# Shaping an antibody against a bacterial DUF2283 protein

The antibody Fv examined here covers a group of strands and their adjoining loops on a bacterial DUF2283 domain-containing protein. This surface mixes tyrosines and small hydrophobic side chains with acidic residues and arginines.

Target sequence: MAKSKDNELRISYDKFADVLYMSFGKPRVGVDEEIEDGVYLRVDERTNKPLGFTIIDFEKRFSTSIEKAIPINLSEVLS

Starting design: VH: EVQLVESGGGLVQPGGSLRLSCAASGFKSKAYNIHWVRQAPGKGLEWVAYISILNGKTYYADSVKGRFTISADTSKNTAYLQMNSLRAEDTAVYYCARDRAATVGPKTLPTAMEYWGQGTLVTVSS VL: DIQMTQSPSSLSASVGDRVTITCRASQSIDYALAWYQQKPGKAPKLLIYSADLLQSGVPSRFSGSRSGTDFTLTISSLQPEDFATYYCQQYYSTPLTFGQGTKVEIK

In silico complex, binder last:
Amino acid sequence: MAKSKDNELRISYDKFADVLYMSFGKPRVGVDEEIEDGVYLRVDERTNKPLGFTIIDFEKRFSTSIEKAIPINLSEVLS
Amino acid sequence: EVQLVESGGGLVQPGGSLRLSCAASGFKSKAYNIHWVRQAPGKGLEWVAYISILNGKTYYADSVKGRFTISADTSKNTAYLQMNSLRAEDTAVYYCARDRAATVGPKTLPTAMEYWGQGTLVTVSS
Amino acid sequence: DIQMTQSPSSLSASVGDRVTITCRASQSIDYALAWYQQKPGKAPKLLIYSADLLQSGVPSRFSGSRSGTDFTLTISSLQPEDFATYYCQQYYSTPLTFGQGTKVEIK
């Protein structure tokens, strides 16, 4: 249905810190747990549900390549 | 093993300055905040400041704004508290502590302080 | 600023007693409440975070609860190592604030 805004990705980039923030739907408060070097899954502290990602050194990751794979478990995000 | 070690405490005269250090080891993540919490002799705990290691933003208690500056050198895994214009009421044991940072969109927030150093004593006296 | 009012300021109890410490926030803080234990000459130790979640490595005799702006730390059966000072602390907004502490002494 078109009435849920929670079916979108929201992206924010802090250029000074070179940090990308991604939220699954409306941003909610969560803690960041490292799933790979500099890649963090944001989870609800009480329920452990995934809420988004944080990626540090984001632009820096493309200094040697125009393409980088980031290991994200999409089945956990979509459930 | 995660460890926080404070240093730089000592005796200083009113109006003086002192710089505290908090050396961190055993941490794998940069998604955390470093806090300073102080405890005057025989008194309770008082939060002083924190810095987000993720994005460098800083926050202060009103009692220290304009006099204290928190900073971090991530290459050295060390946080600092520069204390200027010291007063007798600043006399305390100063603890550094680490939380698991929370985020909401691009905003970082504090959480409960999971790791603590053993403290360093600052005495402000003539 | 959010004030945290902790009670009692001290209590005496025997090993095996059920101990309850309360903390009231001056405004809503959701679940952003921690409980710490501090022994003389030592740094505080986190017991409970998010009002009722037990920190790893903390014995299950410790528990926390929330009712609105009232928060409770419970020790179900007091042990000799639990004689310490306990602090609540809100982390909902800056400035972060602690309760004044509750000293638990052996009877």

All structures here are computer models, and every effect on binding is predicted from them rather than measured. Antibody residues are labelled VH or VL and numbered sequentially along each chain; residues without a chain label belong to the target.

At the start, CDR-H3 lies along target residues Pro27 to Glu33 and reaches Ser12, Tyr21 and Arg42. CDR-H1 and CDR-H2 rest on the strands, while VL meets the Glu45 and Arg46 loop. Each trial modifies the current lead, initially the starting design, and only improvements are carried forward.

## Trial 1

Is VH A102D + VH T103S predicted to give better affinity than the current lead has?

Prediction: No, far poorer affinity. In the lead, VH Thr103 hydrogen-bonds to Asp32 and Arg42 and pairs its backbone with Gly30, while VH Ala102 grazes Val29 to Val31. The variant cannot be placed reliably, so its contacts are unknown. A charge beside those valines may be costly.

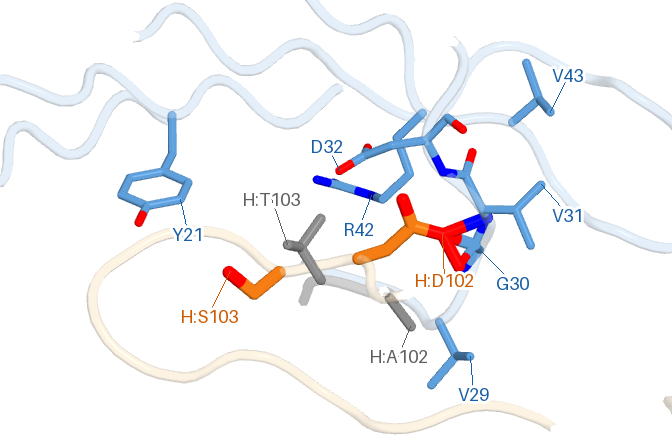
VH A102D + VH T103S near target Val29, Gly30, Asp32 and Arg42, with old side chains gray, new ones orange and target residues blue. Dashes in these pictures mark polar contacts in a single prediction; a bond that most other predictions lack is treated as absent in the text.

## Trial 2

Is VH K28H + VH R100M expected to give the target a stronger partner than the current lead?

Prediction: No, a much weaker one. VH Lys28 only brushes Glu34, but VH Arg100 forms a salt bridge with Glu33, which neutral methionine cannot replace. That loss is the likelier cause, although no dependable model of the complex emerges.

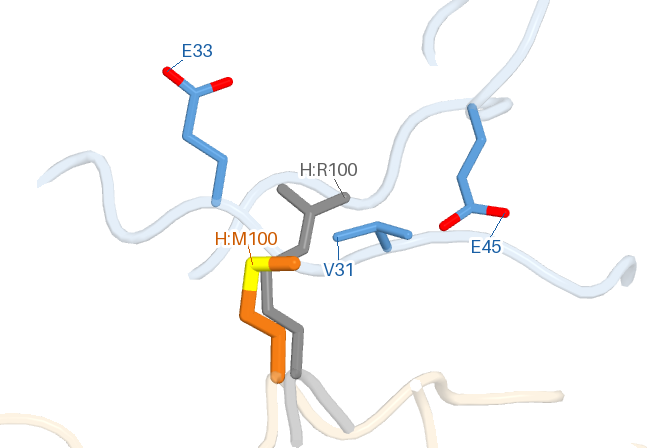
VH R100M with target Val31, Glu33 and Glu45.

## Trial 3

In the model, does VH V104F + VH G105Y bind more tightly than the current lead?

Prediction: No, less tightly. VH Phe104 covers Pro27 to Val29, as valine does. VH Tyr105 turns glycine's faint contacts into a hydrogen bond to Ser12 and packing against Ser12 and Tyr21. However, VH Pro106 loses those same partners and VH Thr103 loses its Arg42 bond, suggesting that the added bulk displaces neighbors.

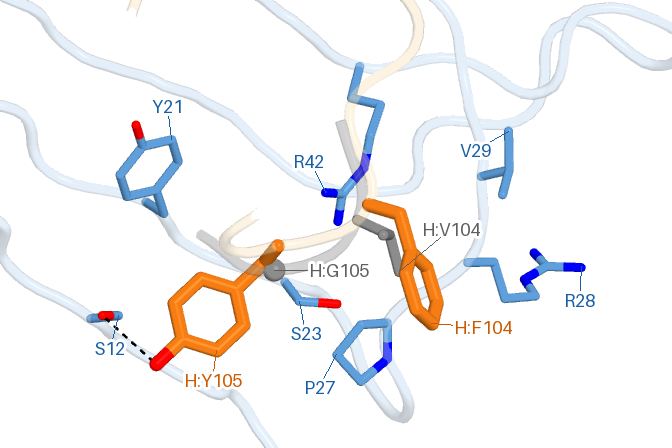
VH V104F + VH G105Y with target Ser12, Tyr21 and Pro27 to Val29.

## Trial 4

Is VH A31L + VH A102S predicted to be better than the current lead, worse, or tied?

Prediction: Worse. VH Leu31 keeps alanine's Tyr40 contact and adds Asp32, and VH Ser102 bonds to the Gly30 backbone. VH Thr103 gains other contacts but gives up its own backbone bond to Gly30, while VH Lys30 leaves Ile56 and VH Leu109 leaves Val29. The rearrangement apparently costs more than it adds.

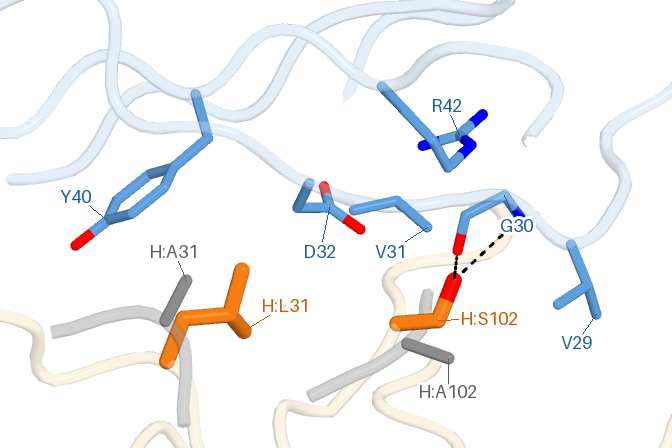
VH A31L + VH A102S with target Gly30, Asp32 and Tyr40.

## Trial 5

How does VL S50Q + VL D52N stack up against the current lead on predicted binding?

Prediction: Roughly level. The VL Asp52 salt bridge to Arg46 becomes a neutral hydrogen bond. VL Gln50 keeps the backbone bond to Arg46, drops serine's other bond to it and leans against Glu45. Gains and losses seem to balance, and the lead stays.

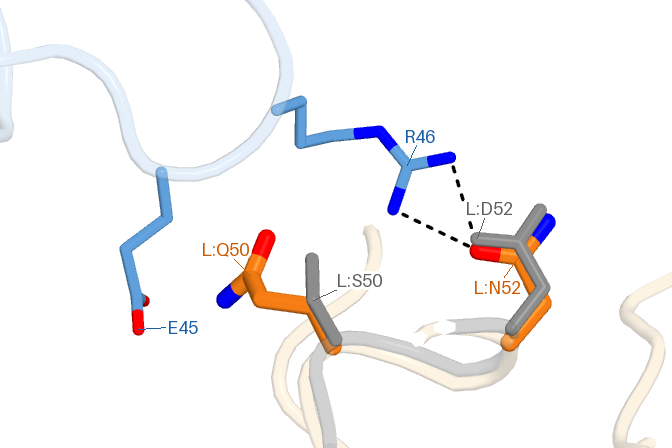
VL S50Q + VL D52N with target Glu45 and Arg46.

## Trial 6

Does VH R100L + VL Y31R give better computed affinity than the current lead has?

Prediction: No, far poorer affinity. Leucine cannot form the Glu33 salt bridge, and a positive charge replaces the VL tyrosine resting on Arg46. Either could hurt, and there is no trustworthy bound structure to help separate them.

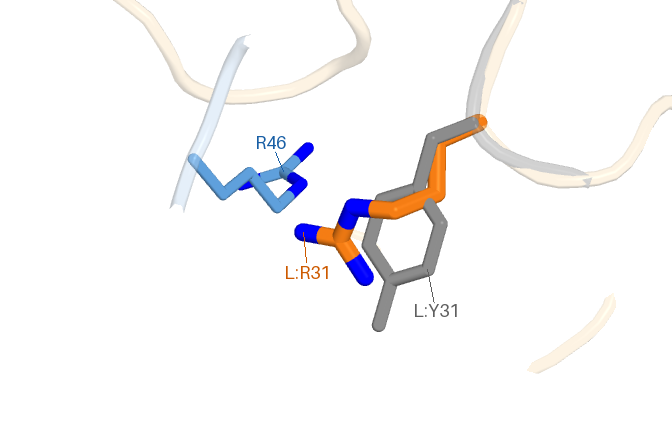
VL Y31R with target Arg46.

## Trial 7

Would VH G105S + VL Y91G be expected to make a stronger partner than the current lead?

Prediction: No, a much weaker one. VH Gly105 only skims Tyr21, Ser23, Pro27 and Arg42, as VL Tyr91 does Glu45. These slight contacts do not explain the drop, and the variant's placement is uncertain. The original residues may support the shapes of their loops.

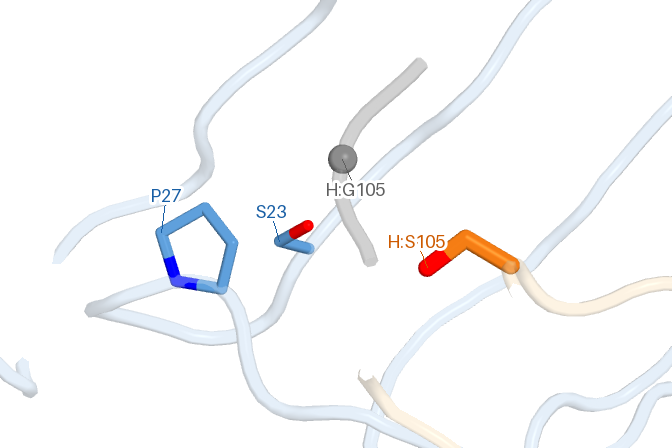
VH G105S laid onto the earlier design's pose, with target Ser23 and Pro27.

## Trial 8

Is VH G105V + VH P106L predicted to bind more tightly than the current lead?

Prediction: No, less tightly. VH Val105 settles against Tyr21 and Pro27, and VH Leu106 keeps Tyr21 while trading proline's Ser12 contact for Asp14. The extra packing does not account for a loss. Since all three replacements of VH Gly105 accompany a decline, the loop may need glycine's backbone freedom.

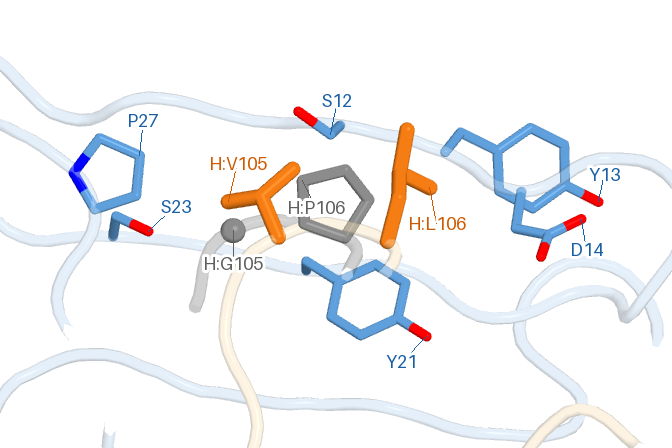
VH G105V + VH P106L with target Ser12, Asp14, Tyr21 and Pro27.

## Trial 9

Which describes the computed binding of VH A101S + VH T111G against the current lead: better, worse or tie?

Prediction: Worse. Both original residues touch the target only lightly. VH Ser101 gains a backbone bond with Asp32, while VH Gly111 makes no lasting contact. VH Thr103 shifts its hydrogen bonds and loses Gly30, and VH Lys30 leaves Ile56. As in trial 4, CDR-H3 seems to settle less favorably along the strand.

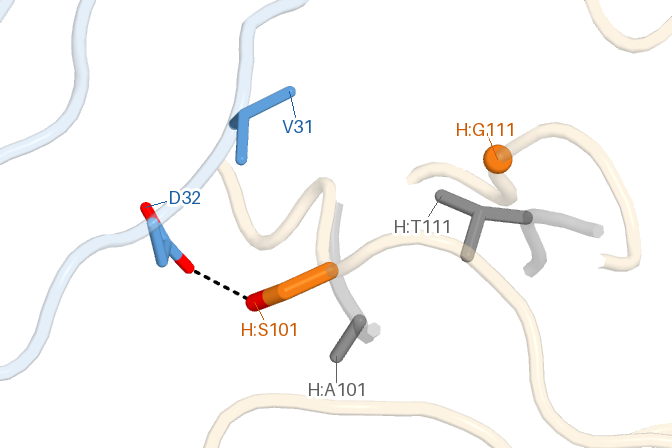
VH A101S + VH T111G with target Val31 and Asp32.

## Trial 10

How does VH L54M + VH P106L compare with the current lead on modelled binding?

Prediction: Roughly level. Flexible VH Met54 keeps leucine's contacts with Tyr21 and Thr54 and also reaches hydrophobic Val19 and Ile56. VH Leu106 adds Asp14 to proline's Ser12 and Tyr21. The broader contact brings no clear gain, so neither change is kept.

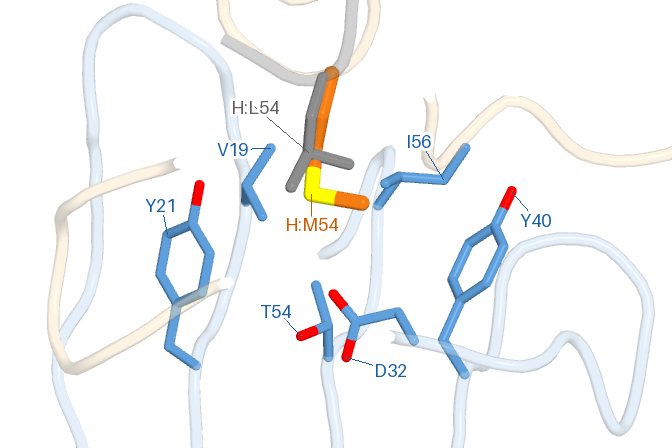
VH L54M with target Val19, Tyr21, Thr54 and Ile56.

## Trial 11

Does VH N55R + VL Y31D improve on the current lead's predicted affinity?

Prediction: No, it gives far poorer affinity. VH Asn55 sits at the fringe near Asp14, Ala17 and Tyr21, and VL Tyr31 lies against Arg46. Both new charges look complementary to the nearby target, yet no convincing complex results. Losing the tyrosine's packing may matter, but the cause is unresolved.

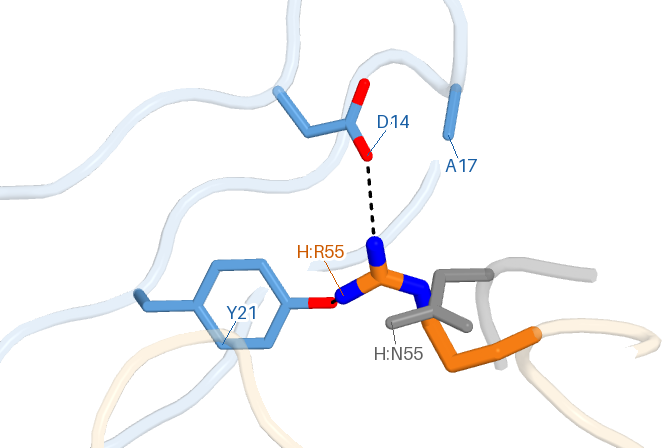
VH N55R with target Asp14, Ala17 and Tyr21.

## Trial 12

Is VH A31I + VL Y31R expected to give the target a stronger partner than the current lead?

Prediction: Yes, a stronger partner. Where alanine reaches only Tyr40, branched VH Ile31 also meets Asp32 and Thr54. VL Arg31 still lies against Arg46, despite their like charges. Elsewhere, VH Leu54 gains Val19 and VL Ser50 bonds to Glu45. Fuller packing on the strands plausibly helps, though neither change is tested alone. Both enter the lead.

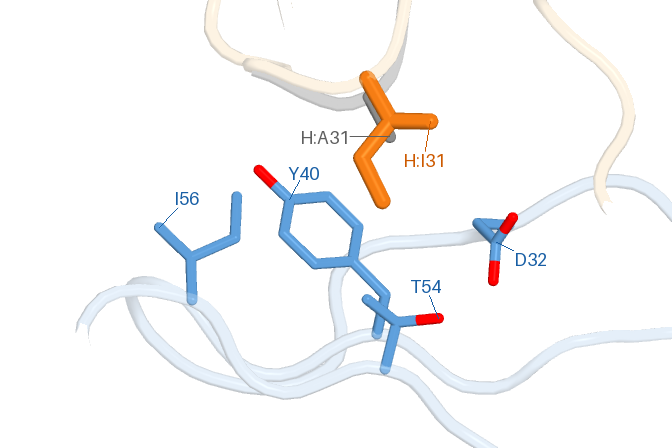
VH A31I with target Asp32, Tyr40, Thr54 and Ile56.

## Trial 13

In the model, does VH T103R + VL Y49N bind more tightly than the current lead?

Prediction: No, less tightly. VH Arg103 keeps threonine's Gly30 bond and gains a salt bridge to Asp32 and a hydrogen bond to Thr54, but brings positive charge close to Arg42. Nearby CDR-H3 contacts with Arg28 and Ser12 disappear, so repulsion and crowding may outweigh the gains. VL position 49 grazes Glu45 either way, while VL Ser50 loses its bond there.

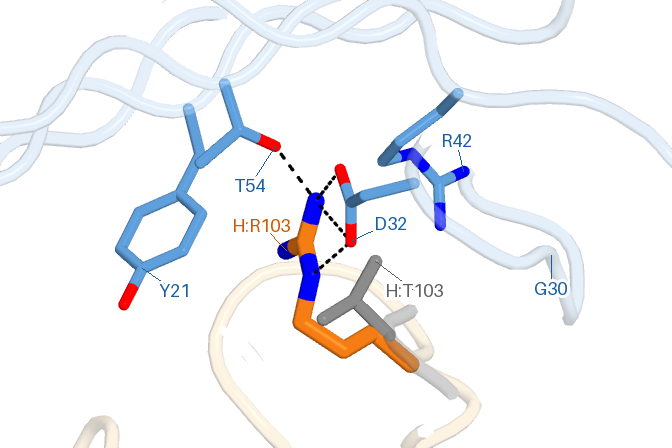
VH T103R with target Tyr21, Gly30, Asp32, Arg42 and Thr54.

## Trial 14

Is VH P106Q + VL D52Q predicted to be better than the current lead, worse, or tied?

Prediction: Worse. VH Gln106 retains proline's packing, adding Asp14 and a hydrogen bond to Ser12. VL Gln52, however, loses aspartate's Arg46 salt bridge with nothing in return, and VL Ser50 loses its bonds to Glu45 and Arg46. The broken VL network is the likelier cause.

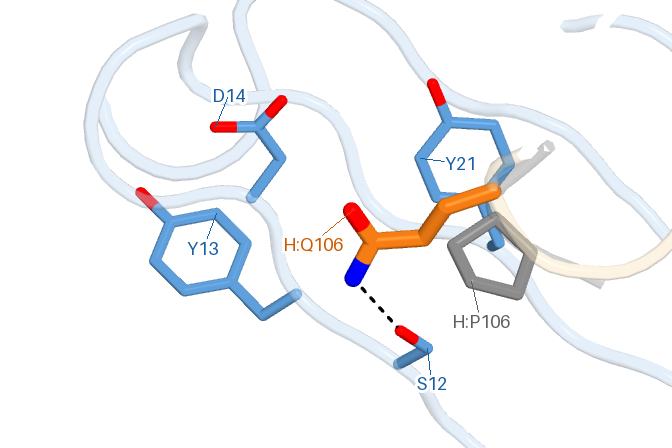
VH P106Q with target Ser12, Asp14 and Tyr21.

## Trial 15

How does VH I31E + VH R100G stack up against the current lead on predicted binding?

Prediction: Far behind it. Glycine removes the arginine that lies on Val31 and pairs with Glu33. Glutamate puts a negative charge where isoleucine meets Tyr40, Thr54 and acidic Asp32. Both look unfavorable, though the model is too uncertain to show the new contacts.

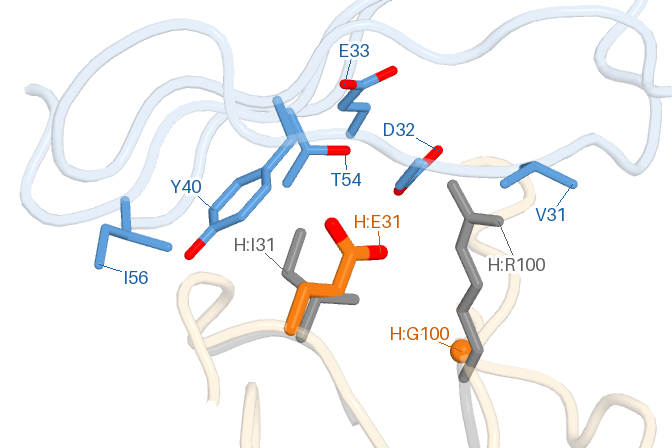
VH I31E + VH R100G with target Val31, Asp32, Glu33 and Tyr40.

## Trial 16

Does VH N55Y + VH T103W give better computed affinity than the current lead has?

Prediction: No, far poorer affinity. VH Tyr55 bonds to Tyr21, whereas asparagine merely brushes Asp14. VH Trp103 holds Gly30 and presses against Tyr21 and Arg42, without threonine's bonds to Asp32 and Arg42. Its large ring may push neighbors away: VH Arg100 loses the Glu33 salt bridge, and VH Val104 leaves Pro27 and Arg28.

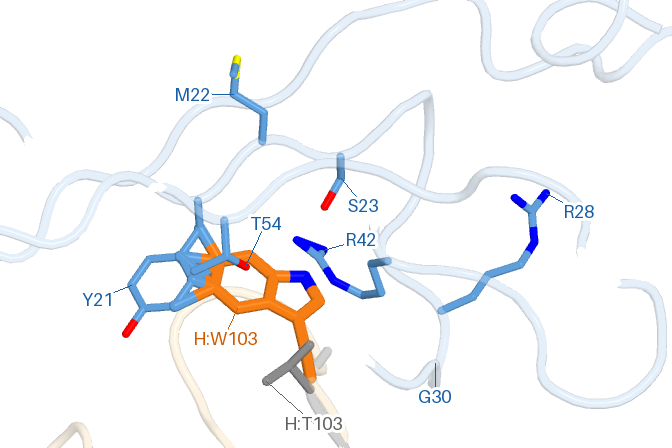
VH T103W with target Tyr21, Arg28, Gly30 and Arg42.

## Trial 17

Would VH T103I + VH P106N be expected to make a stronger partner than the current lead?

Prediction: Yes, a stronger partner. VH Ile103 gives up the hydrogen bonds to Asp32 and Arg42, but keeps the Gly30 bond and Arg42 packing and adds Tyr21. Branched like threonine, it may offer nonpolar surface without crowding. VH Asn106 preserves proline's contacts with Ser12 and Tyr21 and adds a hydrogen bond to Ser12. The gain belongs to the pair, and both enter the lead.

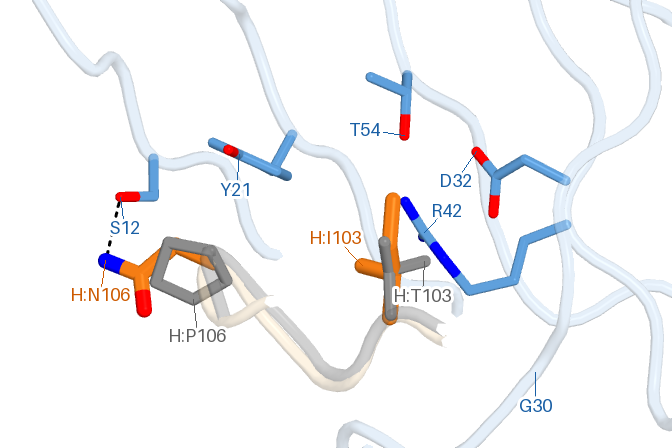
VH T103I + VH P106N with target Ser12, Tyr21, Gly30 and Arg42.

## Trial 18

Is VH L54F + VH A102V predicted to bind more tightly than the current lead?

Prediction: No, far less tightly. VH Phe54 adds Ile56 to leucine's Val19 and Tyr21, and VH Val102 meets Val29 more fully than alanine does. But VH Ile103 loses its Gly30 bond despite gaining other contacts, VH Arg100 leaves Val31 and VH Leu109 leaves Val29. These CDR-H3 losses suggest that valine wedges the loop out of position.

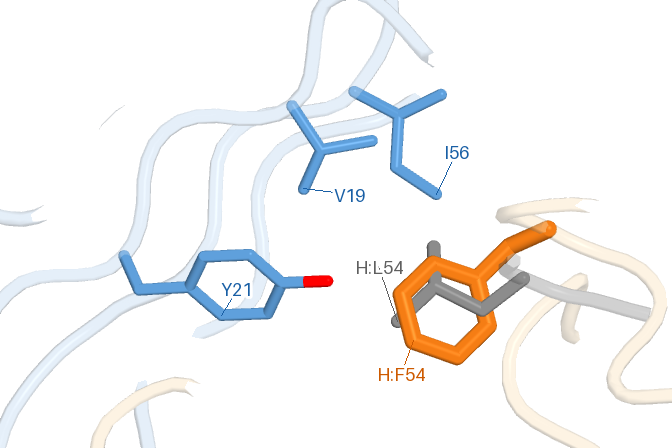
VH L54F with target Val19, Tyr21 and Ile56.

## What this target wants from a binder

The best design is that of trial 17, carrying VH A31I + VH T103I + VH P106N + VL Y31R. It is predicted to bind far better than the start, with moderate confidence in the modelled interface.

Final design: VH: EVQLVESGGGLVQPGGSLRLSCAASGFKSKIYNIHWVRQAPGKGLEWVAYISILNGKTYYADSVKGRFTISADTSKNTAYLQMNSLRAEDTAVYYCARDRAAIVGNKTLPTAMEYWGQGTLVTVSS VL: DIQMTQSPSSLSASVGDRVTITCRASQSIDRALAWYQQKPGKAPKLLIYSADLLQSGVPSRFSGSRSGTDFTLTISSLQPEDFATYYCQQYYSTPLTFGQGTKVEIK

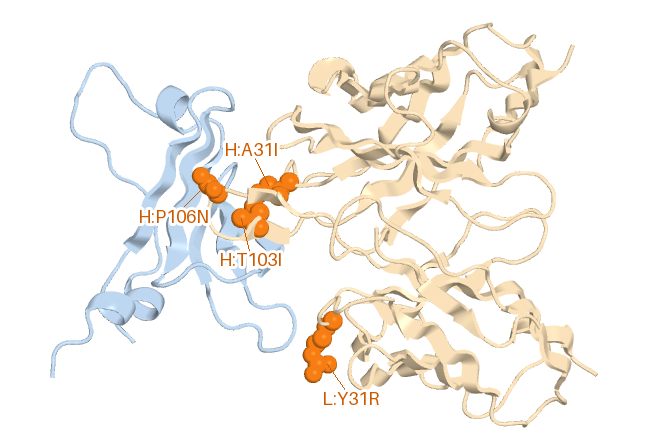
The final complex, with the target pale blue, the binder pale orange and side chains that differ from the start as orange spheres.

Because changes come in pairs, preferences at single positions are inferences. In CDR-H3, the predictions favor VH Arg100 paired with Glu33, and a backbone bond from VH position 103 to Gly30. They favor isoleucine at VH 103 against Tyr21 and Arg42, together with a compact amide at VH 106 for Ser12. VH Val104 and VH Leu109 supply nonpolar cover around Val29, while VH Ala102 and VH Gly105 are best left small.

On the strands, the predictions favor medium hydrophobic side chains: isoleucine at VH 31 by Tyr40, and leucine or methionine at VH 54 by Val19 and Tyr21, with VH Lys30 holding Tyr40 and Ile56. In VL, they favor polar residues at positions 50 and 52 that stay bonded to Arg46, flanked by packing from VL Arg31, VL Tyr49 and VL Leu53.

They disfavor removing VH Arg100, enlarging VH 102 or VH 105, placing arginine or tryptophan at VH 103, and adding contacts at the expense of the Gly30 backbone bond.